# Reshaping a minibinder against holo-[acyl-carrier-protein] synthase

Our target was holo-[acyl-carrier-protein] synthase from Mycoplasmatota, or possibly one domain of it: MDDTIKRVFYRQSKSSRRKHMNGLGVDIVRISRFGNLILESKKYRKILSDPETEIFERLTKPERRMEFLAGRFAAKEAIFKALSKTGENFTFPEISVLGDATGALEVTFARETKLRVLVSISHSEENAVAVAVLN

Our starting binder had 63 residues in three helices: MDAAELLIRAVKAFAKAAGGGFSGDEAAYKAAMKAFKKMLKMMGVPDKEIQEFAEYMEKQAKQ

Here is the predicted structure of the unmutated complex.
């Protein structure tokens, strides 16, 4: 049964994918890993872009600050993986993941690029998870 | 990337994450599933196919 479902997905992928070379990345981090960074601007600025830092520094509760850092770290790891075949090598501060006017996440880069990347972030109490897709 | 192509890649990526990053942690698994479902929806994958992805991955986790 599972083999049948895999064969269906695999068959479609082979036929339709040979024209598309898109990237996909995922990352999962424990939120508690960031507990010692939330008060150290030299450390969290190595993860966050300037616009993200502005948002982060308005957060007051430690658990929200840890969640934000973990979410953005996971997102940037996922983005890096999704871009792995492109030859692009953006640093974490060069990547911004910000809500647009509708609240959906938008990925932008500090350097000009034609790359279009989508990202989603989810949390449990203990983990942040991100998925990134290169369009 | 069309829906079928994205589903296949999502299956592979999720299986790798499950095996390496959050093995045995149900809350982490559910968070990952939620993130993948959100991404598939953003890409325009029909809800029926997102549900098939979720059901397939649930079956894989039990085996």

Let's get our bearings. The site centered on the target's strands, where L24, V26, L118, V129, V131 and V133 offered a hydrophobic surface beside the polar S120 and S122. The binder's second helix lay along these strands, while its first and third helices reached a target helix carrying F9.

Every structure and outcome here came from a prediction, not a measurement, and real binding may differ. A script made each mutant from the best design so far, which I'll call the incumbent.

## 1. A35Q

A35Q underperformed the starting design in silico by a wide margin. The binder's A35, in helix 2, had made a backbone hydrogen bond to target S120; with glutamine there, the binder could not be placed reliably. A backbone that close to its partner probably left little room for a longer side chain.

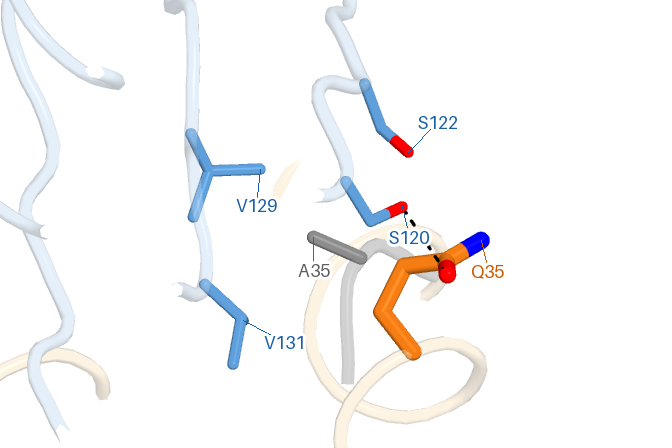
A35Q near target S120, S122, V129 and V131, with the old side chain gray, the new one orange and target residues blue. Only one of the repeated predictions is pictured each time, with dashes for its possible hydrogen bonds; only those that persist from model to model count as bonds in the text.

## 2. A17I and A32N

Together, A17I and A32N were predicted to be very harmful. Binder A17 had only grazed target V26, whereas A32 had rested on target V129. The mutant had no convincing bound arrangement. Putting a polar amide against a valine may have been costly, but the bulkier isoleucine could also have contributed.

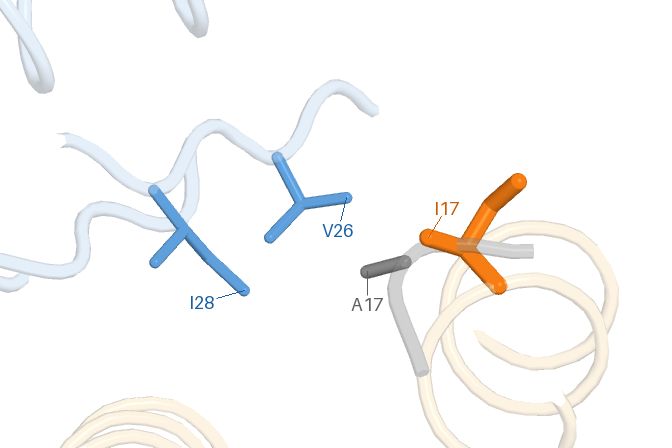
A17I, overlaid on the earlier design's pose, near target V26 and I28.

## 3. D25T and A32F

The mutant carrying D25T and A32F also underperformed badly in silico, and its placement was uncertain. In the incumbent, the loop residue D25 had formed a salt bridge with target R30, though it also lay near the like-charged target E126. Threonine removed that charge. Phenylalanine kept binder position 32 hydrophobic, but may have been too large for the space beside target V129.

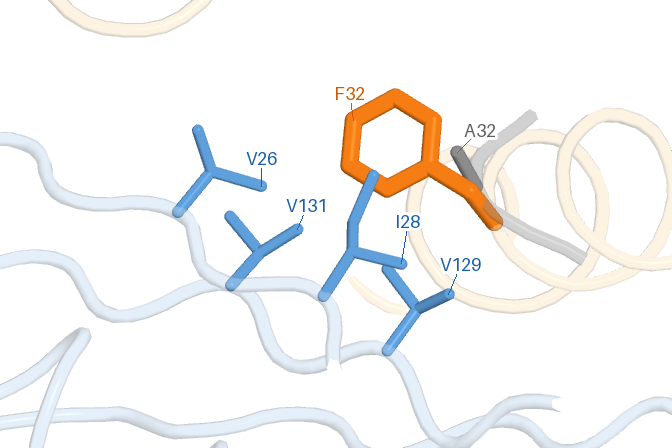
A32F, overlaid on the earlier design's pose, near target V26, I28, V129 and V131.

## 4. A13V and A32G

What about A13V with A32G? The prediction was again strongly harmful. The binder's two alanines had touched target L24 and V129, respectively, and no dependable complex emerged without them. Glycine removes a methyl group and tends to destabilize helices. Perhaps position 32 needed something small, nonpolar and helix-friendly, although each of its three substitutions came with a second mutation.

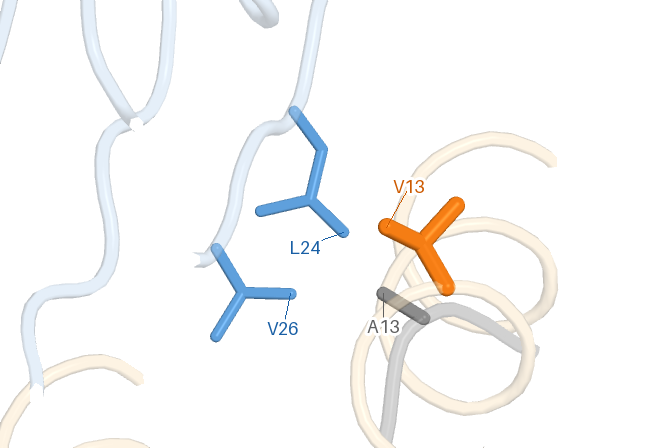
A13V, overlaid on the earlier design's pose, beside target L24 and V26.

## 5. A10N and F36M

A10N with F36M was predicted to be harmless, but offered no advantage, so the incumbent stayed. Binder N10 sat against target L24, which alanine had only brushed. At binder position 36, phenylalanine had covered target V26 and V131; methionine kept V131 and reached target F9 instead.

The binder also shifted. Its V11 met target F9, its E49 formed a salt bridge with target R11, and its A31 replaced A32 against target V129. Those gains may have offset the loss of the ring.

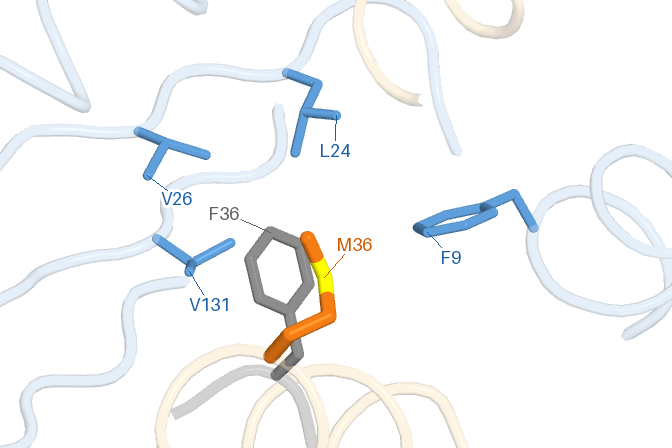
F36M among target F9, L24, V26 and V131.

## 6. A28S and F36Q

With A28S and F36Q, the design underperformed severely in silico and had no clear position on the target. Binder A28 had contacted target N127, while F36 had leaned on target V26 and V131. Glutamine is roughly methionine's size, so I suspect its polarity suited those valines poorly, though we cannot rule out the serine.

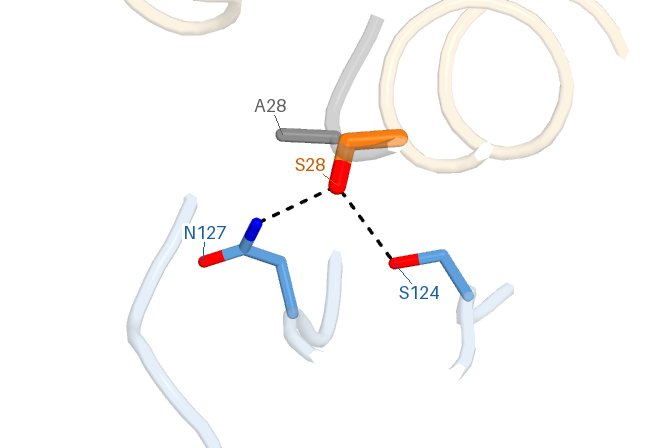
A28S beside target S124 and N127.

## 7. M1L and D25K

M1L and D25K came out neutral in silico and were not kept. The binder's first residue traded a glancing contact with target H20 for one with target M21. Binder K25 found no lasting partner, so both the attraction to target R30 and the possible repulsion from target E126 disappeared. The salt bridge therefore looked dispensable.

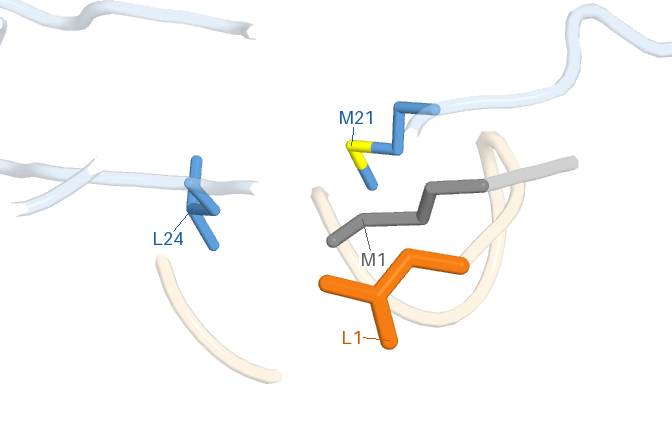
M1L near target M21 and L24, with the old binder overlaid on the new pose.

## 8. I8A and A35V

Combining I8A with A35V was predicted to do serious harm. Binder I8 had made no consistent target contact, while A35 had sat at the backbone hydrogen bond to target S120. The mutant could not be positioned with confidence. Both a polar and a hydrophobic replacement at 35 had now fared poorly, suggesting a size limit, although I8A might also have weakened the binder's fold.

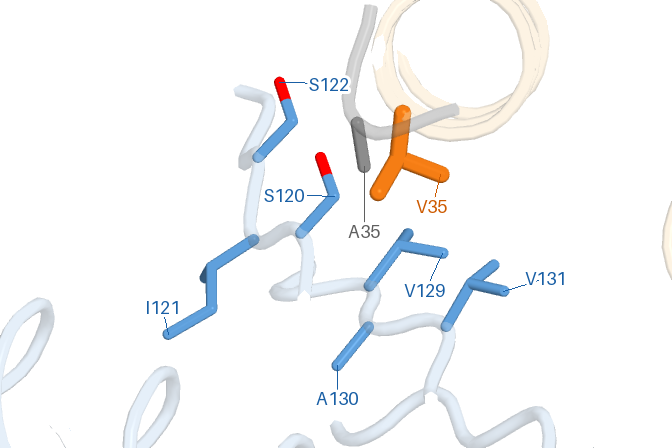
A35V near target S120, I121, S122, V129, A130 and V131.

## 9. F36R and Q60T

Next came F36R and Q60T, which greatly underperformed in silico. Binder Q60 had scarcely reached target D2, so suspicion fell mainly on the arginine, which brought a charge to the position facing target V26 and V131. Burying a charge without a partner is expensive. With two mutations and no trustworthy complex, that remained an inference.

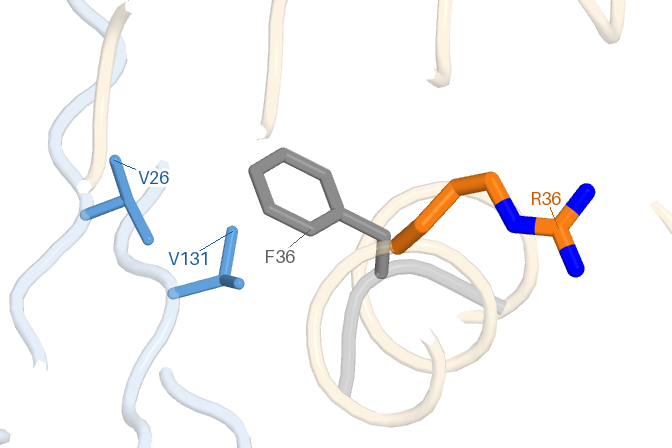
F36R, overlaid on the earlier design's pose, beside target V26 and V131.

## 10. R9L and M42L

R9L with M42L performed about as well as the incumbent in silico and did not replace it. Binder position 9 stayed peripheral, skimming target M21 as well as L24. Binder M42 had rested against target L118, whereas leucine only brushed L118 and V119. Apparently this part of the interface tolerated a looser fit.

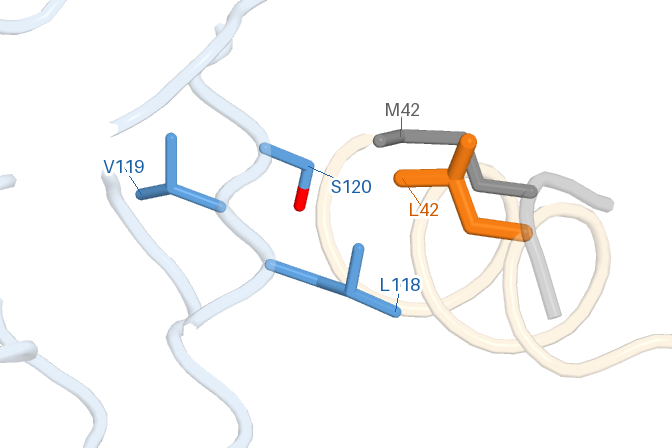
M42L beside target L118, V119 and S120.

## 11. L7F and M39E

For L7F with M39E, the predicted harm was large, and the bound arrangement was unresolved. Binder L7 had touched target F9, while M39 had nestled among target L118, V119, V131, A132 and V133. Glutamate would have to shed water to enter that hydrophobic patch, a plausible penalty, though its effect was not separated from L7F. The starting design remained the incumbent.

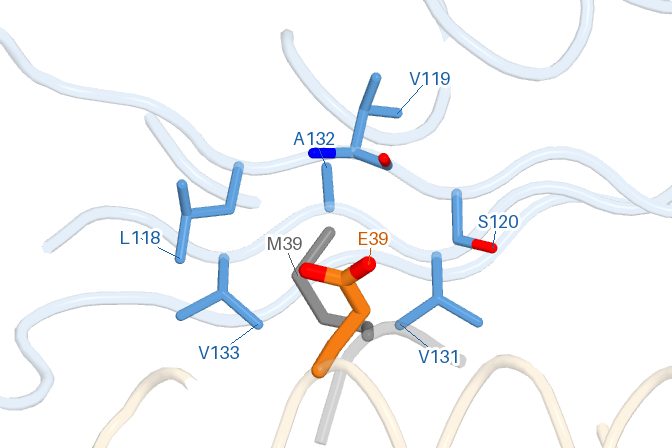
M39E among target L118, V119, S120, V131, A132 and V133.

## 12. A3D and V11F

The A3D and V11F mutant outperformed the starting design in silico and became the incumbent. Binder A3 had lacked a stable partner, but aspartate lay against target M21 and hydrogen-bonded to its backbone, a natural role for a carboxylate. Binder position 11 made no persistent target contact before or after.

Elsewhere, binder M43 gained a backbone-to-backbone hydrogen bond with target K19, while binder F22 left target I28. Closer engagement of the target's K19–M21 loop may have helped, but neither mutation could claim the credit alone.

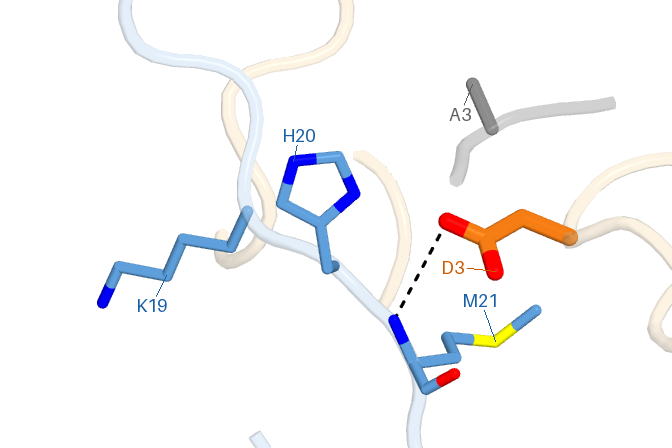
A3D near target K19, H20 and M21, with the old binder overlaid on the new pose.

## 13. F14L

On its own, F14L was predicted to be helpful, and it was carried forward. In binder helix 1, leucine touched the same target residues as phenylalanine had: V26, D27, I28 and V129. Binder A10 now settled against target V26, and binder M39 against target S120. Meanwhile, hydrogen bonds were lost between binder D3 and target M21, and between binder Y56 and target D2. My reading is that the smaller side chain let the helices sit more snugly on the strands.

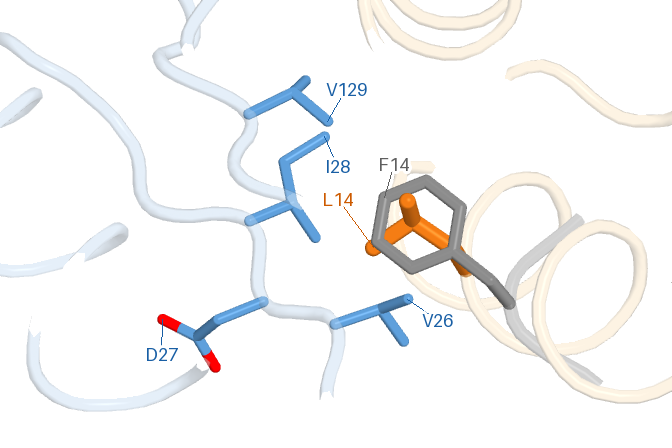
F14L among target V26, D27, I28 and V129.

## 14. F36L

The same substitution in helix 2, F36L, underperformed in silico and was dropped. Leucine held on to target V131 but no longer reached V26. Binder L7 and L14 also lost target L24 and I28, respectively, although binder Y56 gained contacts with target D2 and T4.

So hydrophobicity alone seemed insufficient. A need for nonpolar reach would fit this result, the tolerated methionine, and the poor showing of glutamine and arginine.

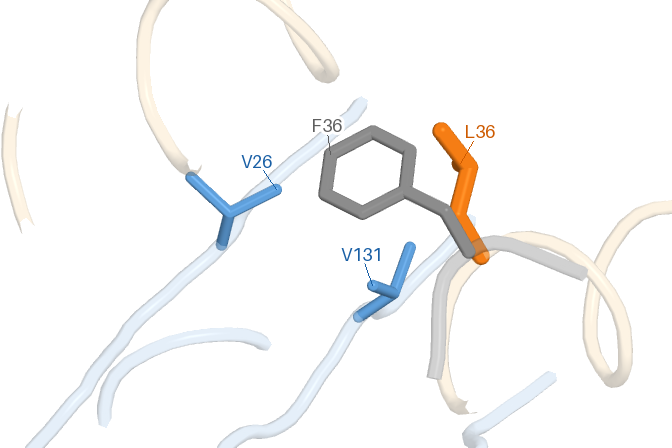
F36L beside target V26 and V131.

## 15. D2S and D25N

D2S and D25N were jointly predicted to be helpful, giving us a new incumbent. Binder D2 had grazed target K6, and serine had no regular partner. Binder D25 had by now lost its steady target contacts, and asparagine only brushed target N127. Binder L14 also lost target V129. The pair removed two negative charges, but the contacts did not explain the improvement.

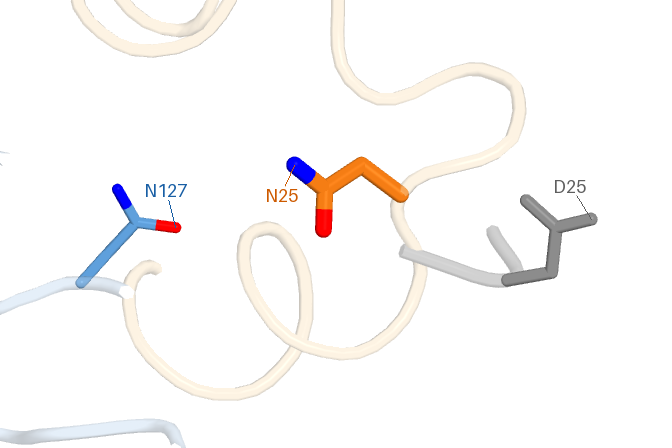
D25N near target N127, with the old binder overlaid on the new pose.

## 16. K34R and F53I

K34R with F53I underperformed in silico, leaving the incumbent in place. Locally, both looked attractive. Where binder K34 had rested on target S122, arginine hydrogen-bonded to S122 and to the backbone of target H123. Binder F53 had hardly met target I5, while isoleucine engaged target V8 and F9. Binder L14 even regained target V129.

However, binder M39 lost target S120, and binder M43 lost both target V133 and its backbone hydrogen bond with target K19. The local gains may have come at the expense of seating that end of helix 2.

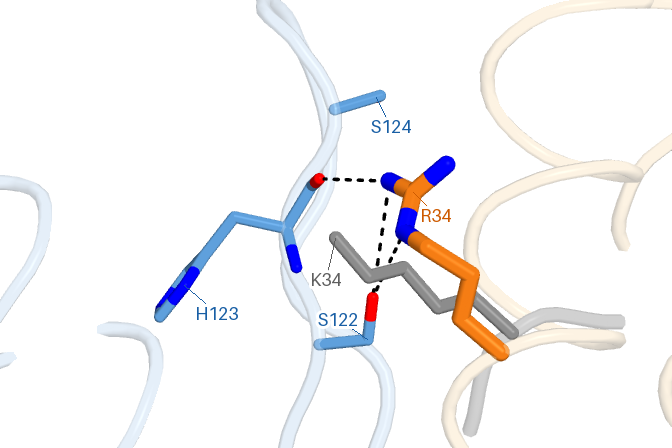
K34R beside target S122, H123 and S124.

## What the predictions favored

The best design came from mutant 15. It carried D2S, A3D, V11F, F14L and D25N, far outperformed the start in silico, and had a confidently predicted interface.

Its sequence was: MSDAELLIRAFKALAKAAGGGFSGNEAAYKAAMKAFKKMLKMMGVPDKEIQEFAEYMEKQAKQ

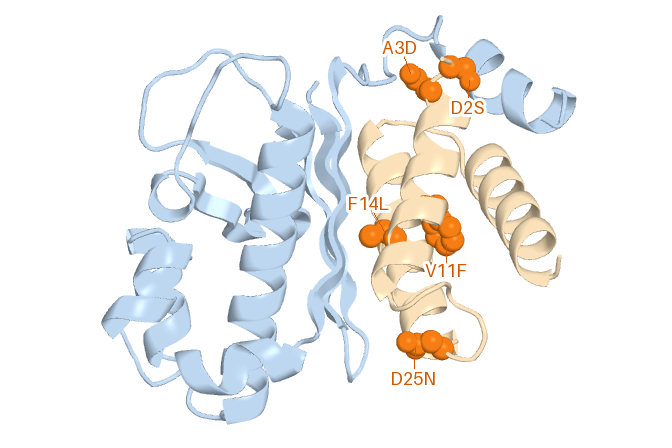
The final complex, with the target pale blue, the binder pale orange and side chains that differ from the start as orange spheres.

So what did this target want? Above all, the predictions favored a helix lying close along its strands. Binder A31 and A35 made backbone hydrogen bonds to target S122 and S120, and position 35 appeared to need a small side chain. Alanine also looked safest at binder position 32, on less direct evidence.

Beside those small residues, they favored long or broad nonpolar ones: binder F36 spanning target V26 and V131, M39 in the patch around target L118 and V133, and M43 by target V133 and the K19 loop. In helix 1, leucine was preferred to phenylalanine at position 14, facing target V26 and I28. Binder positions 1, 9, 25 and 42 seemed more forgiving.

The predictions argued against bulk at binder position 35, shorter reach at 36 and, judging from paired mutations, polarity or charge at 36 and 39. They also cautioned against adding local hydrogen bonds when helix 2 lost its other contacts in exchange.